The target is a TlpA family protein disulfide reductase from Deinococcus. Its binding site combines loops, short strands and helices, and the binder is a nanobody, with three recognition loops called CDR1, CDR2 and CDR3.

Target sequence: MTHFFKITVLMALSLLGSAQAQCCAPSPEVRATSAAPNTAGALNTRVQLTYGKTLTLNAYRGQPLVLAVFSTTCPSCITELKVLAQAQRAGVKVLLVSSQDTLPELTRFMQKQRLPFPVGRVPPEFVAGLNILMYPTVLVLDASGRVQERVQGALSAARLRTMLQAAR

Starting nanobody: QVQLVESGGGLVQPGGSLRLSCAASGSTFVLDLMGWYRQAPGEQRESVASMDSNGDTNYADSVKGRFTISRDNAKNTVALQMNSLKPEDTAVYYCHAADLEDLTVNQYWGQGTQVTVSS

The predicted pose of the binder on its target:
Amino acid sequence: MTHFFKITVLMALSLLGSAQAQCCAPSPEVRATSAAPNTAGALNTRVQLTYGKTLTLNAYRGQPLVLAVFSTTCPSCITELKVLAQAQRAGVKVLLVSSQDTLPELTRFMQKQRLPFPVGRVPPEFVAGLNILMYPTVLVLDASGRVQERVQGALSAARLRTMLQAAR
Amino acid sequence: QVQLVESGGGLVQPGGSLRLSCAASGSTFVLDLMGWYRQAPGEQRESVASMDSNGDTNYADSVKGRFTISRDNAKNTVALQMNSLKPEDTAVYYCHAADLEDLTVNQYWGQGTQVTVSS
């Protein structure tokens, strides 16, 4: 019975037109991906960065990392993404990733929103493997690559500061 | 230290053309991204066109089909050919460049060149 309600909500959002700006869930195609939750396997994903570069997250060790999973079709993400500038000011690396946007779309979004972070694409299995159910989701990885903090939705500067301390 | 120097701005009538040029100095590497932003009085600076080192381009919807970006990677230069100019293209145009190093996006800006489209 619960599956019918979820499908109806997603279809209603796609049919409402001007109300599309409030949708912050992974697409039905991403949610249908049947990867078991596996944080270690997900972090072995190759990220296709803008500017023709790549990065394997599991190879990025020795310092904390703030990882934000988002979509350009979720404009409410912008407020939370801008809070992440505090991590950069504190010397912590920040990476934004999407499973639903092309690299040109990501470039245009970062330029339009004036976001100073590196951004790239990940496959839908990354989102499923981390069990991400809402955008934005912010993860704080410690220097060993372990997820220390995870937040979906609202993110204040004070909350981020606490999360960064937990990853030290 | 990377420095960007623009040239080619000026006054032109509607329907006219201008070519903006920009050269980067102080870098021995091909910059990952080069492009142009513009800012009209009382408005926020907006992206106009960009091209990465692989030749992939982005254009603002308002300029597609009228503006063409090109770059010379060996010289770290970028140009913007602006055709069929309209009064609403009037702005200060800024050369912009970026590179990505160790999960840090470094950005560089020129001082800007005025483009005025007026009869």
């Amino acid at each position: 019975m619960t599956h019918f309600f979820k499908i109806t909500v997603l279809m209603a959002l796609s049919l409402l037109g001007s109300a599309q700006a409030q949708c912050c869930a992974p697409s039905p195609e991403v949610r249908a991906t049947s990867a078991a939750p596996n944080t270690a396997g997900a972090l072995n994903t190759r990220v296709q960065l803008t500017y023709g570069k790549t990065l394997t997250l599991n190879a990025y060790r020795g310092q904390p990392l703030v990882l934000a999973v988002f979509s350009t079709t979720c404009p409410s993400c912008i407020t939370e993404l801008k809070v992440l500038a505090q991590a950069q000011r504190a010397g912590v690396k920040v990476l934004l990733v999407s499973s639903q946007d092309t690299l040109p779309e990501l470039t245009r979004f970062m330029q339009k929103q004036r976001l100073p972070f590196p951004v790239g694409r990940v496959p839908p299995e990354f989102v499923a493997g981390l069990n991400i159910l809402m955008y934005p989701t912010v993860l704080v990885l410690d220097a060993s690559g372990r997820v220390q903090e995870r937040v979906q939705g609202a993110l204040s500067a004070a909350r981020l500061r606490t999360m960064l301390q937990a990853a030290r | 230290q990377v420095q960007l120097v623009e040239s080619g701005g000026g006054l032109v009538q509607p329907g006219g053309s201008l070519r903006l040029s920009c050269a980067a100095s102080g870098s021995t590497f091909v910059l990952d991204l080069m492009g142009w932003y513009r800012q009209a009085p009382g408005e926020q600076r907006e992206s106009v066109a960009s091209m990465d080192s692989n030749g992939d381009t982005n254009y603002a919807d308002s300029v597609k089909g009228r503006f063409t970006i090109s770059r010379d990677n060996a010289k770290n230069t970028v140009a913007l050919q602006m055709n069929s100019l309209k009064p609403e293209d009037t702005a200060v145009y800024y050369c912009h460049a970026a590179d990505l190093e160790d999960l840090t996006v470094n950005q560089y800006w020129g001082q800007g060149t005025q483009v005025t489209v007026s009869s």

Every structure and binding outcome here comes from computation, not measurement. Numbering is sequential along each chain and follows no antibody scheme. Swaps are always in the binder, and each candidate is compared with the parent, the best design so far.

## Candidate 1

Binder L33 in CDR1 rests against target Y51, and V105 in CDR3 against target P118. Is binding gained or reduced with L33N/V105L?

Result: Reduced, the prediction says. N33 still meets Y51, and the longer L105 reaches target Y51, F117 and P118. But the binder shifts, and its L100 loses packing against target L49, Y51 and K53, which may outweigh the gain. The parent stays.

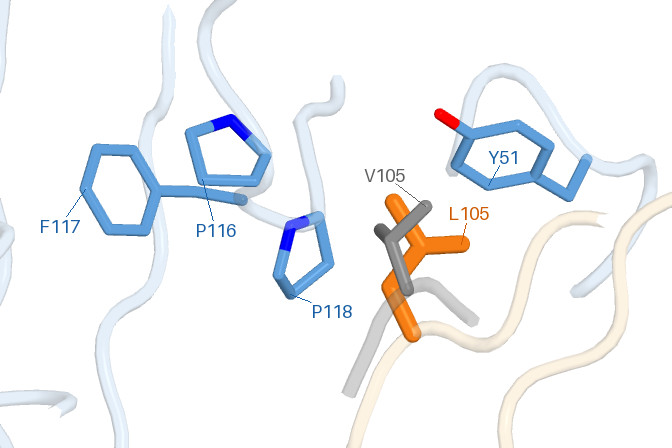
V105L beside target Y51 and P116 to P118, with the old side chain gray, the new one orange and target residues blue. Only one of the repeated predictions is pictured each time, with dashes for its possible hydrogen bonds; the discussion ignores those that don't recur across predictions.

## Candidate 2

Binder D32 touches target Y51 and forms a salt bridge with K53, while N58 in CDR2 hydrogen-bonds to the target's helical R108. Does D32Y/N58K favour binding or disfavour it?

Result: It strongly disfavours predicted binding, and no reliable complex emerges. Removing a salt bridge and placing lysine near arginine could both hurt.

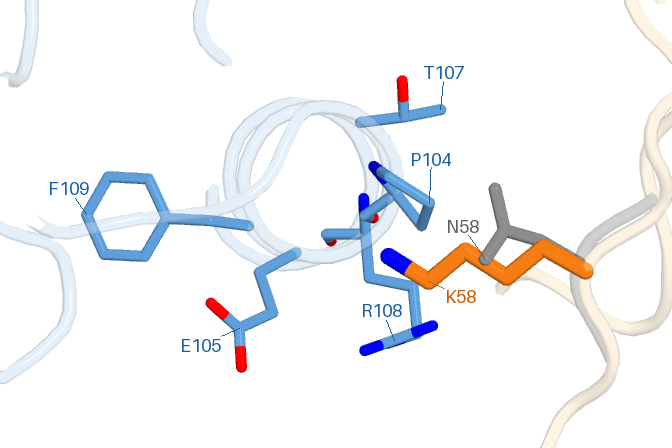
N58K overlaid on the parent's pose, near target T107 and R108.

## Candidate 3

Binder N58 lies against target R108. Binder L100 nestles among target L49, Y51, K53 and P118, with a backbone hydrogen bond to K53. Imagine the parent with N58W/L100Y: how would its affinity compare?

Result: Predicted affinity is far lower, with no dependable placement. Either aromatic ring may be too bulky for its site.

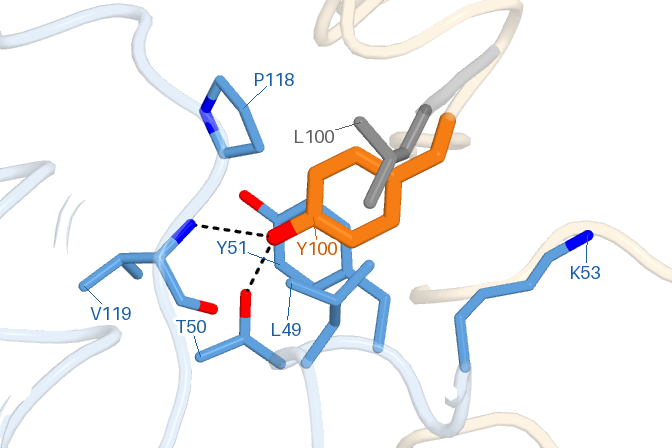
L100Y among target L49, Y51, K53 and P118.

## Candidate 4

Near that same L100, binder D102 hydrogen-bonds to target Y60 and holds K93 through a salt bridge and a backbone hydrogen bond. Is the L100V/D102V version a better binder?

Result: No, it is predicted to be much poorer, and its position is uncertain. Valine has less reach than leucine and cannot replace aspartate's charge, so either loss could matter.

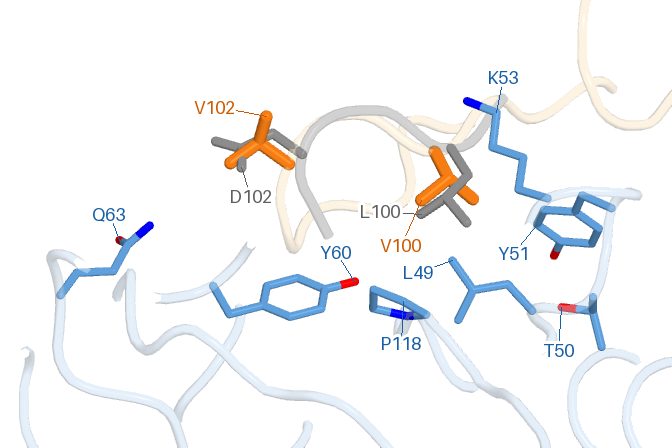
L100V/D102V with target L49, Y51, K53 and Y60.

## Candidate 5

Binder D32 pairs with target K53, N58 with R108, and T104 hydrogen-bonds to K93. Briefly, what does D32W/N58E/T104W do to binding?

Result: It severely impairs modelled binding, leaving no trustworthy pose. Glutamate could in principle attract R108, but any benefit may be swamped by the bulky tryptophans and the lost K53 salt bridge.

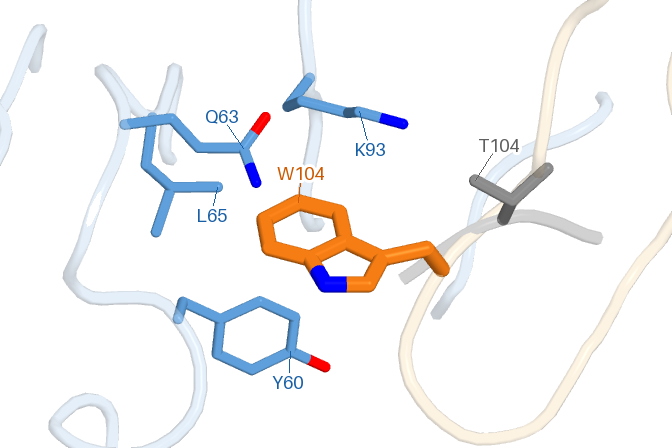
T104W near target Y60, Q63 and K93.

## Candidate 6

Binder L33 leans on target Y51, which D52 in CDR2 only grazes. Does L33F/D52S improve binding, or is it a liability?

Result: Neither; it is predicted to be about neutral, so the parent stays. F33 keeps Y51 and adds target T107, S52 has no lasting contact, and binder V105 gains target Y51 and P116. Meanwhile, binder L100 loses packing with L49 and K53, and D102 loses its bond to Y60. The changes may cancel.

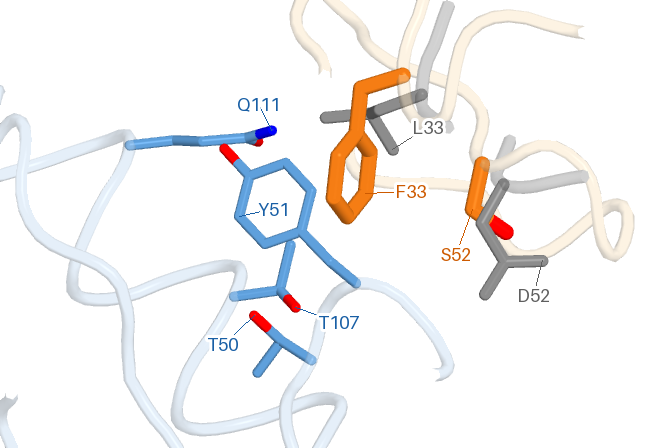
L33F/D52S near target Y51, T107 and Q111.

## Candidate 7

Binder L33 and L100 both touch target Y51, and N54 brushes G52. Binder L103 sits among target L55, Y60, K93, L95 and P118. Is binding gained or reduced with L33V/N54L/L100S/L103A?

Result: Sharply reduced in the prediction, with no convincing complex. Shrinking both CDR3 leucines probably removes important hydrophobic contact, though no swap is isolated.

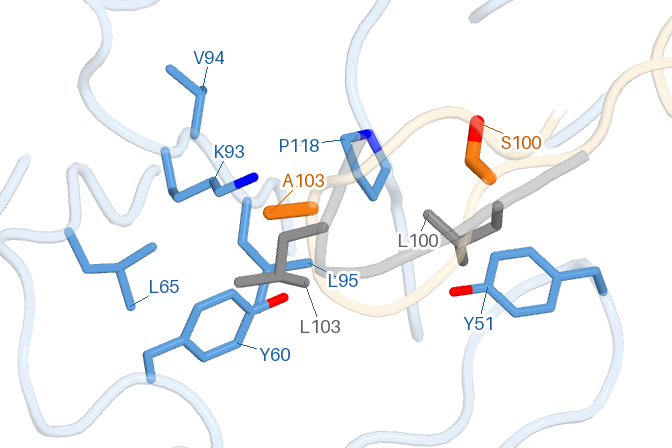
L100S/L103A with target Y51, Y60, K93 and P118.

## Candidate 8

Binder D32 and D102 pair with target K53 and K93, while D52 skims Y51 and L100 lies against it. Does D32R/D52E/L100Q/D102E favour binding or disfavour it?

Result: It heavily disfavours computed binding, and the pose is unresolved. Arginine could repel K53, and glutamine puts a polar group in a greasy spot. The two aspartate-to-glutamate swaps cannot be judged in this company.

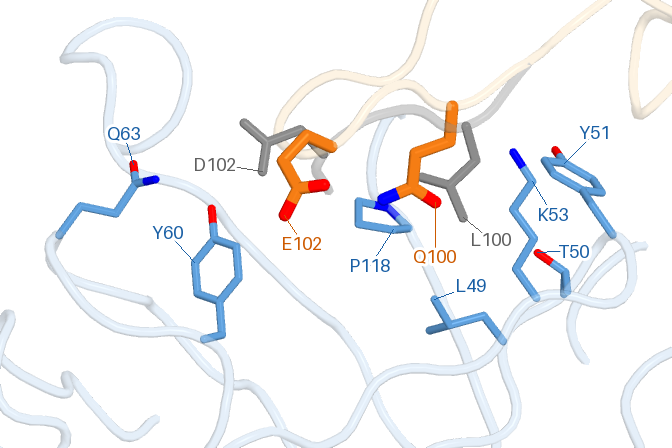
L100Q/D102E overlaid on the parent's pose, near target L49, Y51 and Y60.

## Candidate 9

Binder D32 and D102 supply the salt bridges to the target lysines, and V105 touches target P118. Suppose the parent carries D32I/D102Y/V105T: how would its affinity compare?

Result: Much lower affinity is expected, with no credible placement. Leaving both lysines without their acidic partners is a plausible cause.

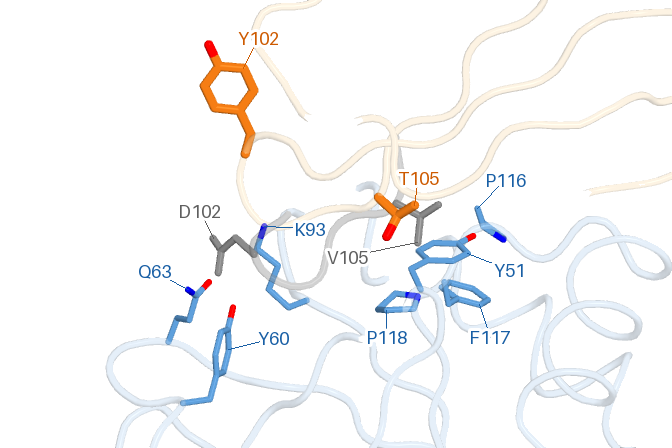
D102Y/V105T overlaid on the parent's pose, near target Y60, K93 and P118.

## Candidate 10

Binder L33 and L100 contact target Y51, T104 hydrogen-bonds to K93, and V105 meets P118. Is the L33N/L100I/T104I/V105L version a better binder?

Result: Yes, by prediction, and it becomes the parent. N33 keeps Y51, and L105 spans Y51, F117 and P118. I100 retains L49, Y51, P118 and the backbone bond to K53, while I104 rests against K93. Binder Q107 gains a hydrogen bond to target Q111, although D102 loses its bond to Y60.

Candidate 1 also had L33N/V105L, so the difference lies in L100I/T104I. Perhaps this pair lets CDR3 accommodate L105 while staying in touch with L49 and Y51.

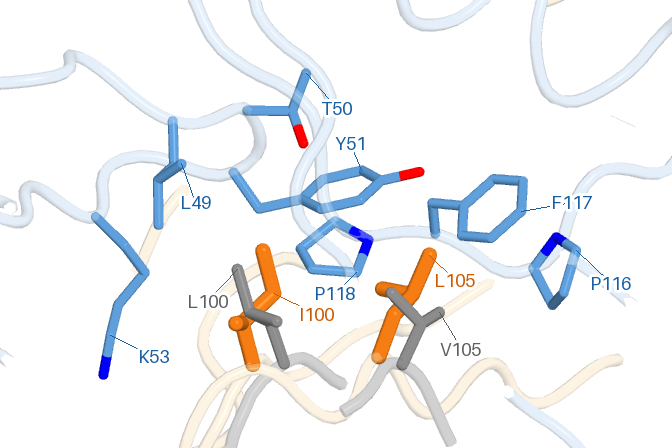
L100I/V105L among target L49, Y51, F117 and P118.

## Candidate 11

In CDR3, binder D99 has no stable target contact, and I104 lies against target K93. What, in short, does D99I/I104A do to binding?

Result: It improves predicted binding, and both swaps carry forward. I99 makes no stable contact either, and A104 only skims K93 and P118. The binder shifts: its framework S47 gains a hydrogen bond to target Q111, while I100 and L103 lose P118. The swapped residues' contacts don't explain the gain, which may come from reshaping the loop.

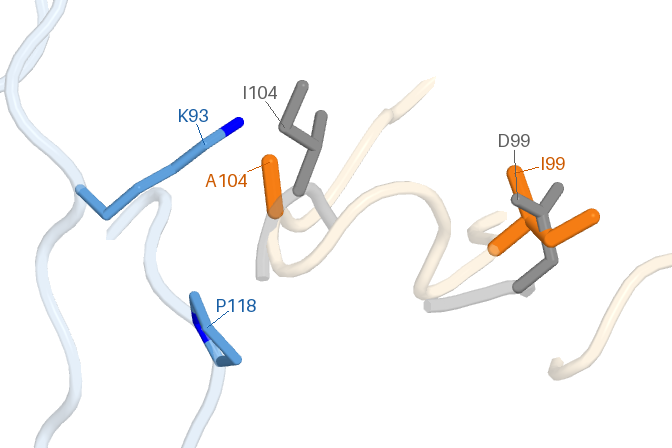
D99I/I104A with target K93 and P118.

## Candidate 12

Binder A104 lightly touches target K93 and P118, and L105 covers the loop stretch P116, F117 and P118. Does A104Y/L105D improve binding, or is it a liability?

Result: It is a major predicted liability, with no reliable complex. Aspartate suits this nonpolar patch poorly, and tyrosine may crowd position 104.

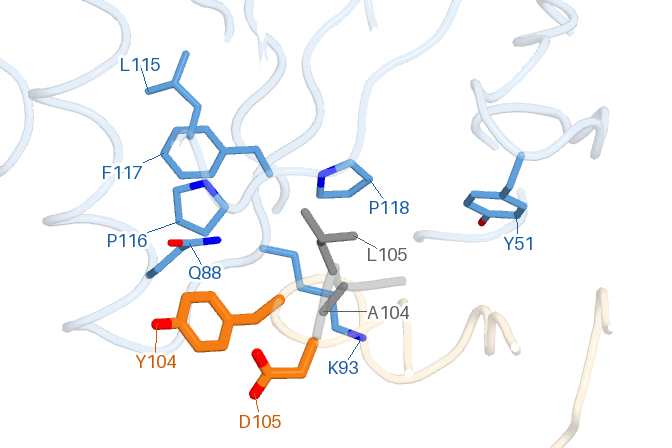
A104Y/L105D near target K93 and P116 to P118.

## Candidate 13

Binder V30 in CDR1 has no lasting target contact, D52 now rests on target Y51, and N58 hydrogen-bonds to R108. Is binding gained or reduced with V30I/D52E/N58L?

Result: Gained, according to the model, making this the new parent. I30 has no lasting contact either. E52 adds a hydrogen bond to Y51's backbone, probably thanks to its extra length. L58 trades its predecessor's hydrogen bond for packing against T107 and R108, whose stem offers nonpolar surface. Either could contribute. D52E also appeared in candidate 8, where the accompanying swaps may have masked any benefit.

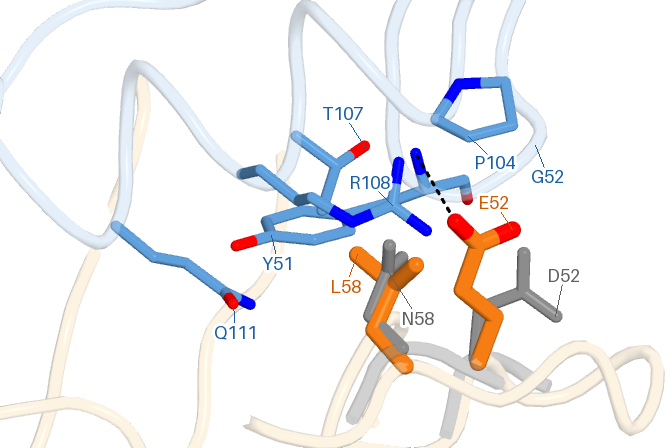
D52E/N58L beside target Y51, T107 and R108.

## Candidate 14

Binder E52, A98 and L105 all meet target Y51, with E52 bonding to its backbone and L105 extending over P116 to P118. Does E52Q/A98I/L105F favour binding or disfavour it?

Result: It greatly disfavours predicted binding, and no firm pose is found. Enlarging both 98 and 105 may overcrowd Y51, though E52Q could also contribute.

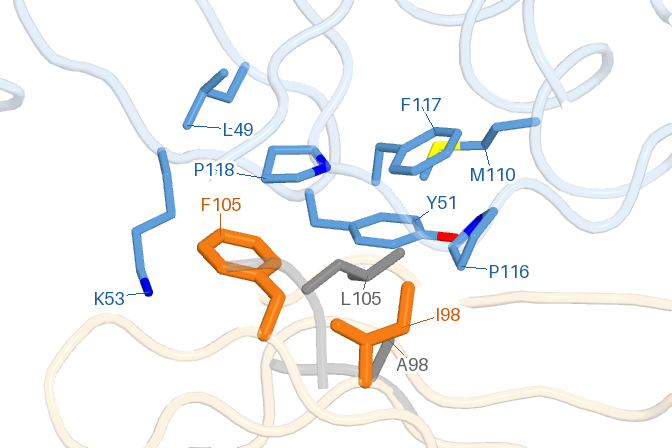
A98I/L105F overlaid on the parent's pose, near target Y51, F117 and P118.

## Candidate 15

Binder N33 touches target Y51, as does L105 alongside the proline-rich stretch. Picture the parent with N33S/L105M: how would its affinity compare?

Result: Predicted affinity is lower. S33 and M105 touch the same target residues as before, so the contacts don't explain the drop. Smaller serine or more flexible methionine may fit less snugly.

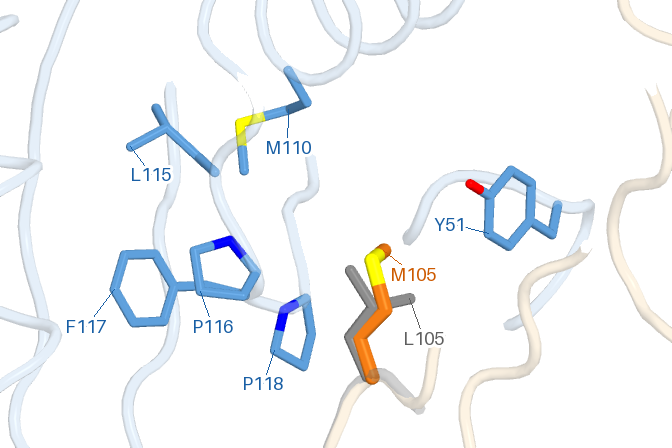
L105M against target Y51 and P116 to P118.

## Candidate 16

Binder E52 bonds to target Y51's backbone, and L103 contacts A59, Y60 and K93. Binder A104 grazes K93 and P118, while L105 spans Y51 and P116 to P118. Is the E52W/L103F/A104S/L105F version a better binder?

Result: No, it is computed to be far poorer, with no dependable pose. The added rings may not fit. L105F is shared with candidate 14, but neither case isolates it.

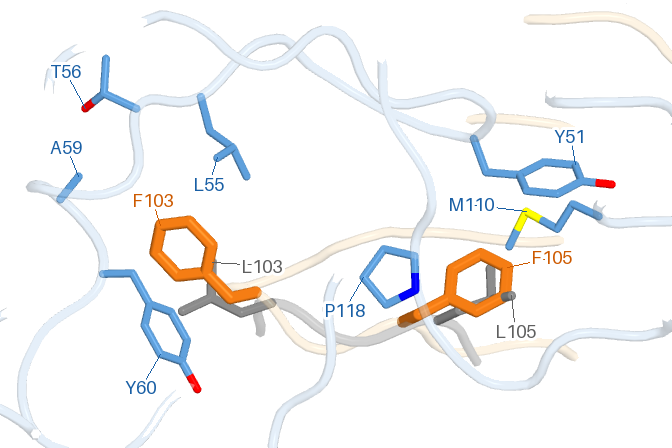
L103F/L105F near target Y51, A59, Y60 and P118.

## What this target wants

Candidate 13 is the best overall, with a confidently modelled interface and much better predicted binding than the start. It carries V30I/L33N/D52E/N58L/D99I/L100I/T104A/V105L.

Final nanobody: QVQLVESGGGLVQPGGSLRLSCAASGSTFILDNMGWYRQAPGEQRESVASMESNGDTLYADSVKGRFTISRDNAKNTVALQMNSLKPEDTAVYYCHAAIIEDLALNQYWGQGTQVTVSS

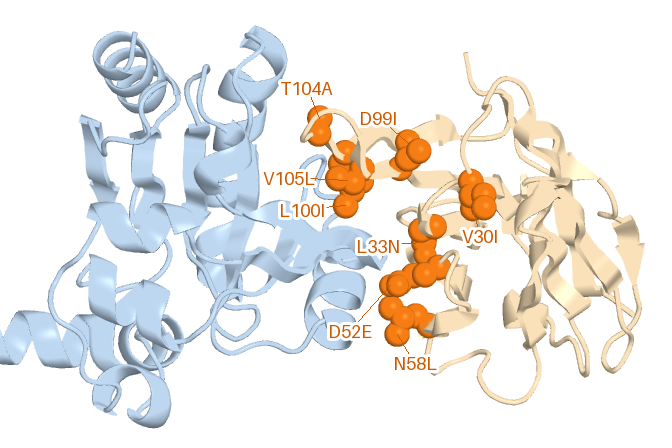
The final complex, with the target pale blue, the binder pale orange and side chains that differ from the start as orange spheres.

The predictions favour medium-sized aliphatic side chains on the target's nonpolar patches: binder I100 at L49, L103 at A59 and Y60, L105 at Y51 and P116 to P118, and L58 at T107 and R108. They favour keeping binder D32 and D102 opposite target K53 and K93, and having E52 reach the backbone of Y51, a residue also flanked by binder N33 and A98. Small A104 suits the best design, and framework Y37, S47 and S50 meet target Q111.

The predictions argue against removing those aspartates, putting polar side chains at 100 or 105, or introducing aromatic rings at 100 or 103 to 105. Every swap was tested in combination, so these preferences are inferences, and L33N/V105L shows that the same change can fare differently with different neighbours.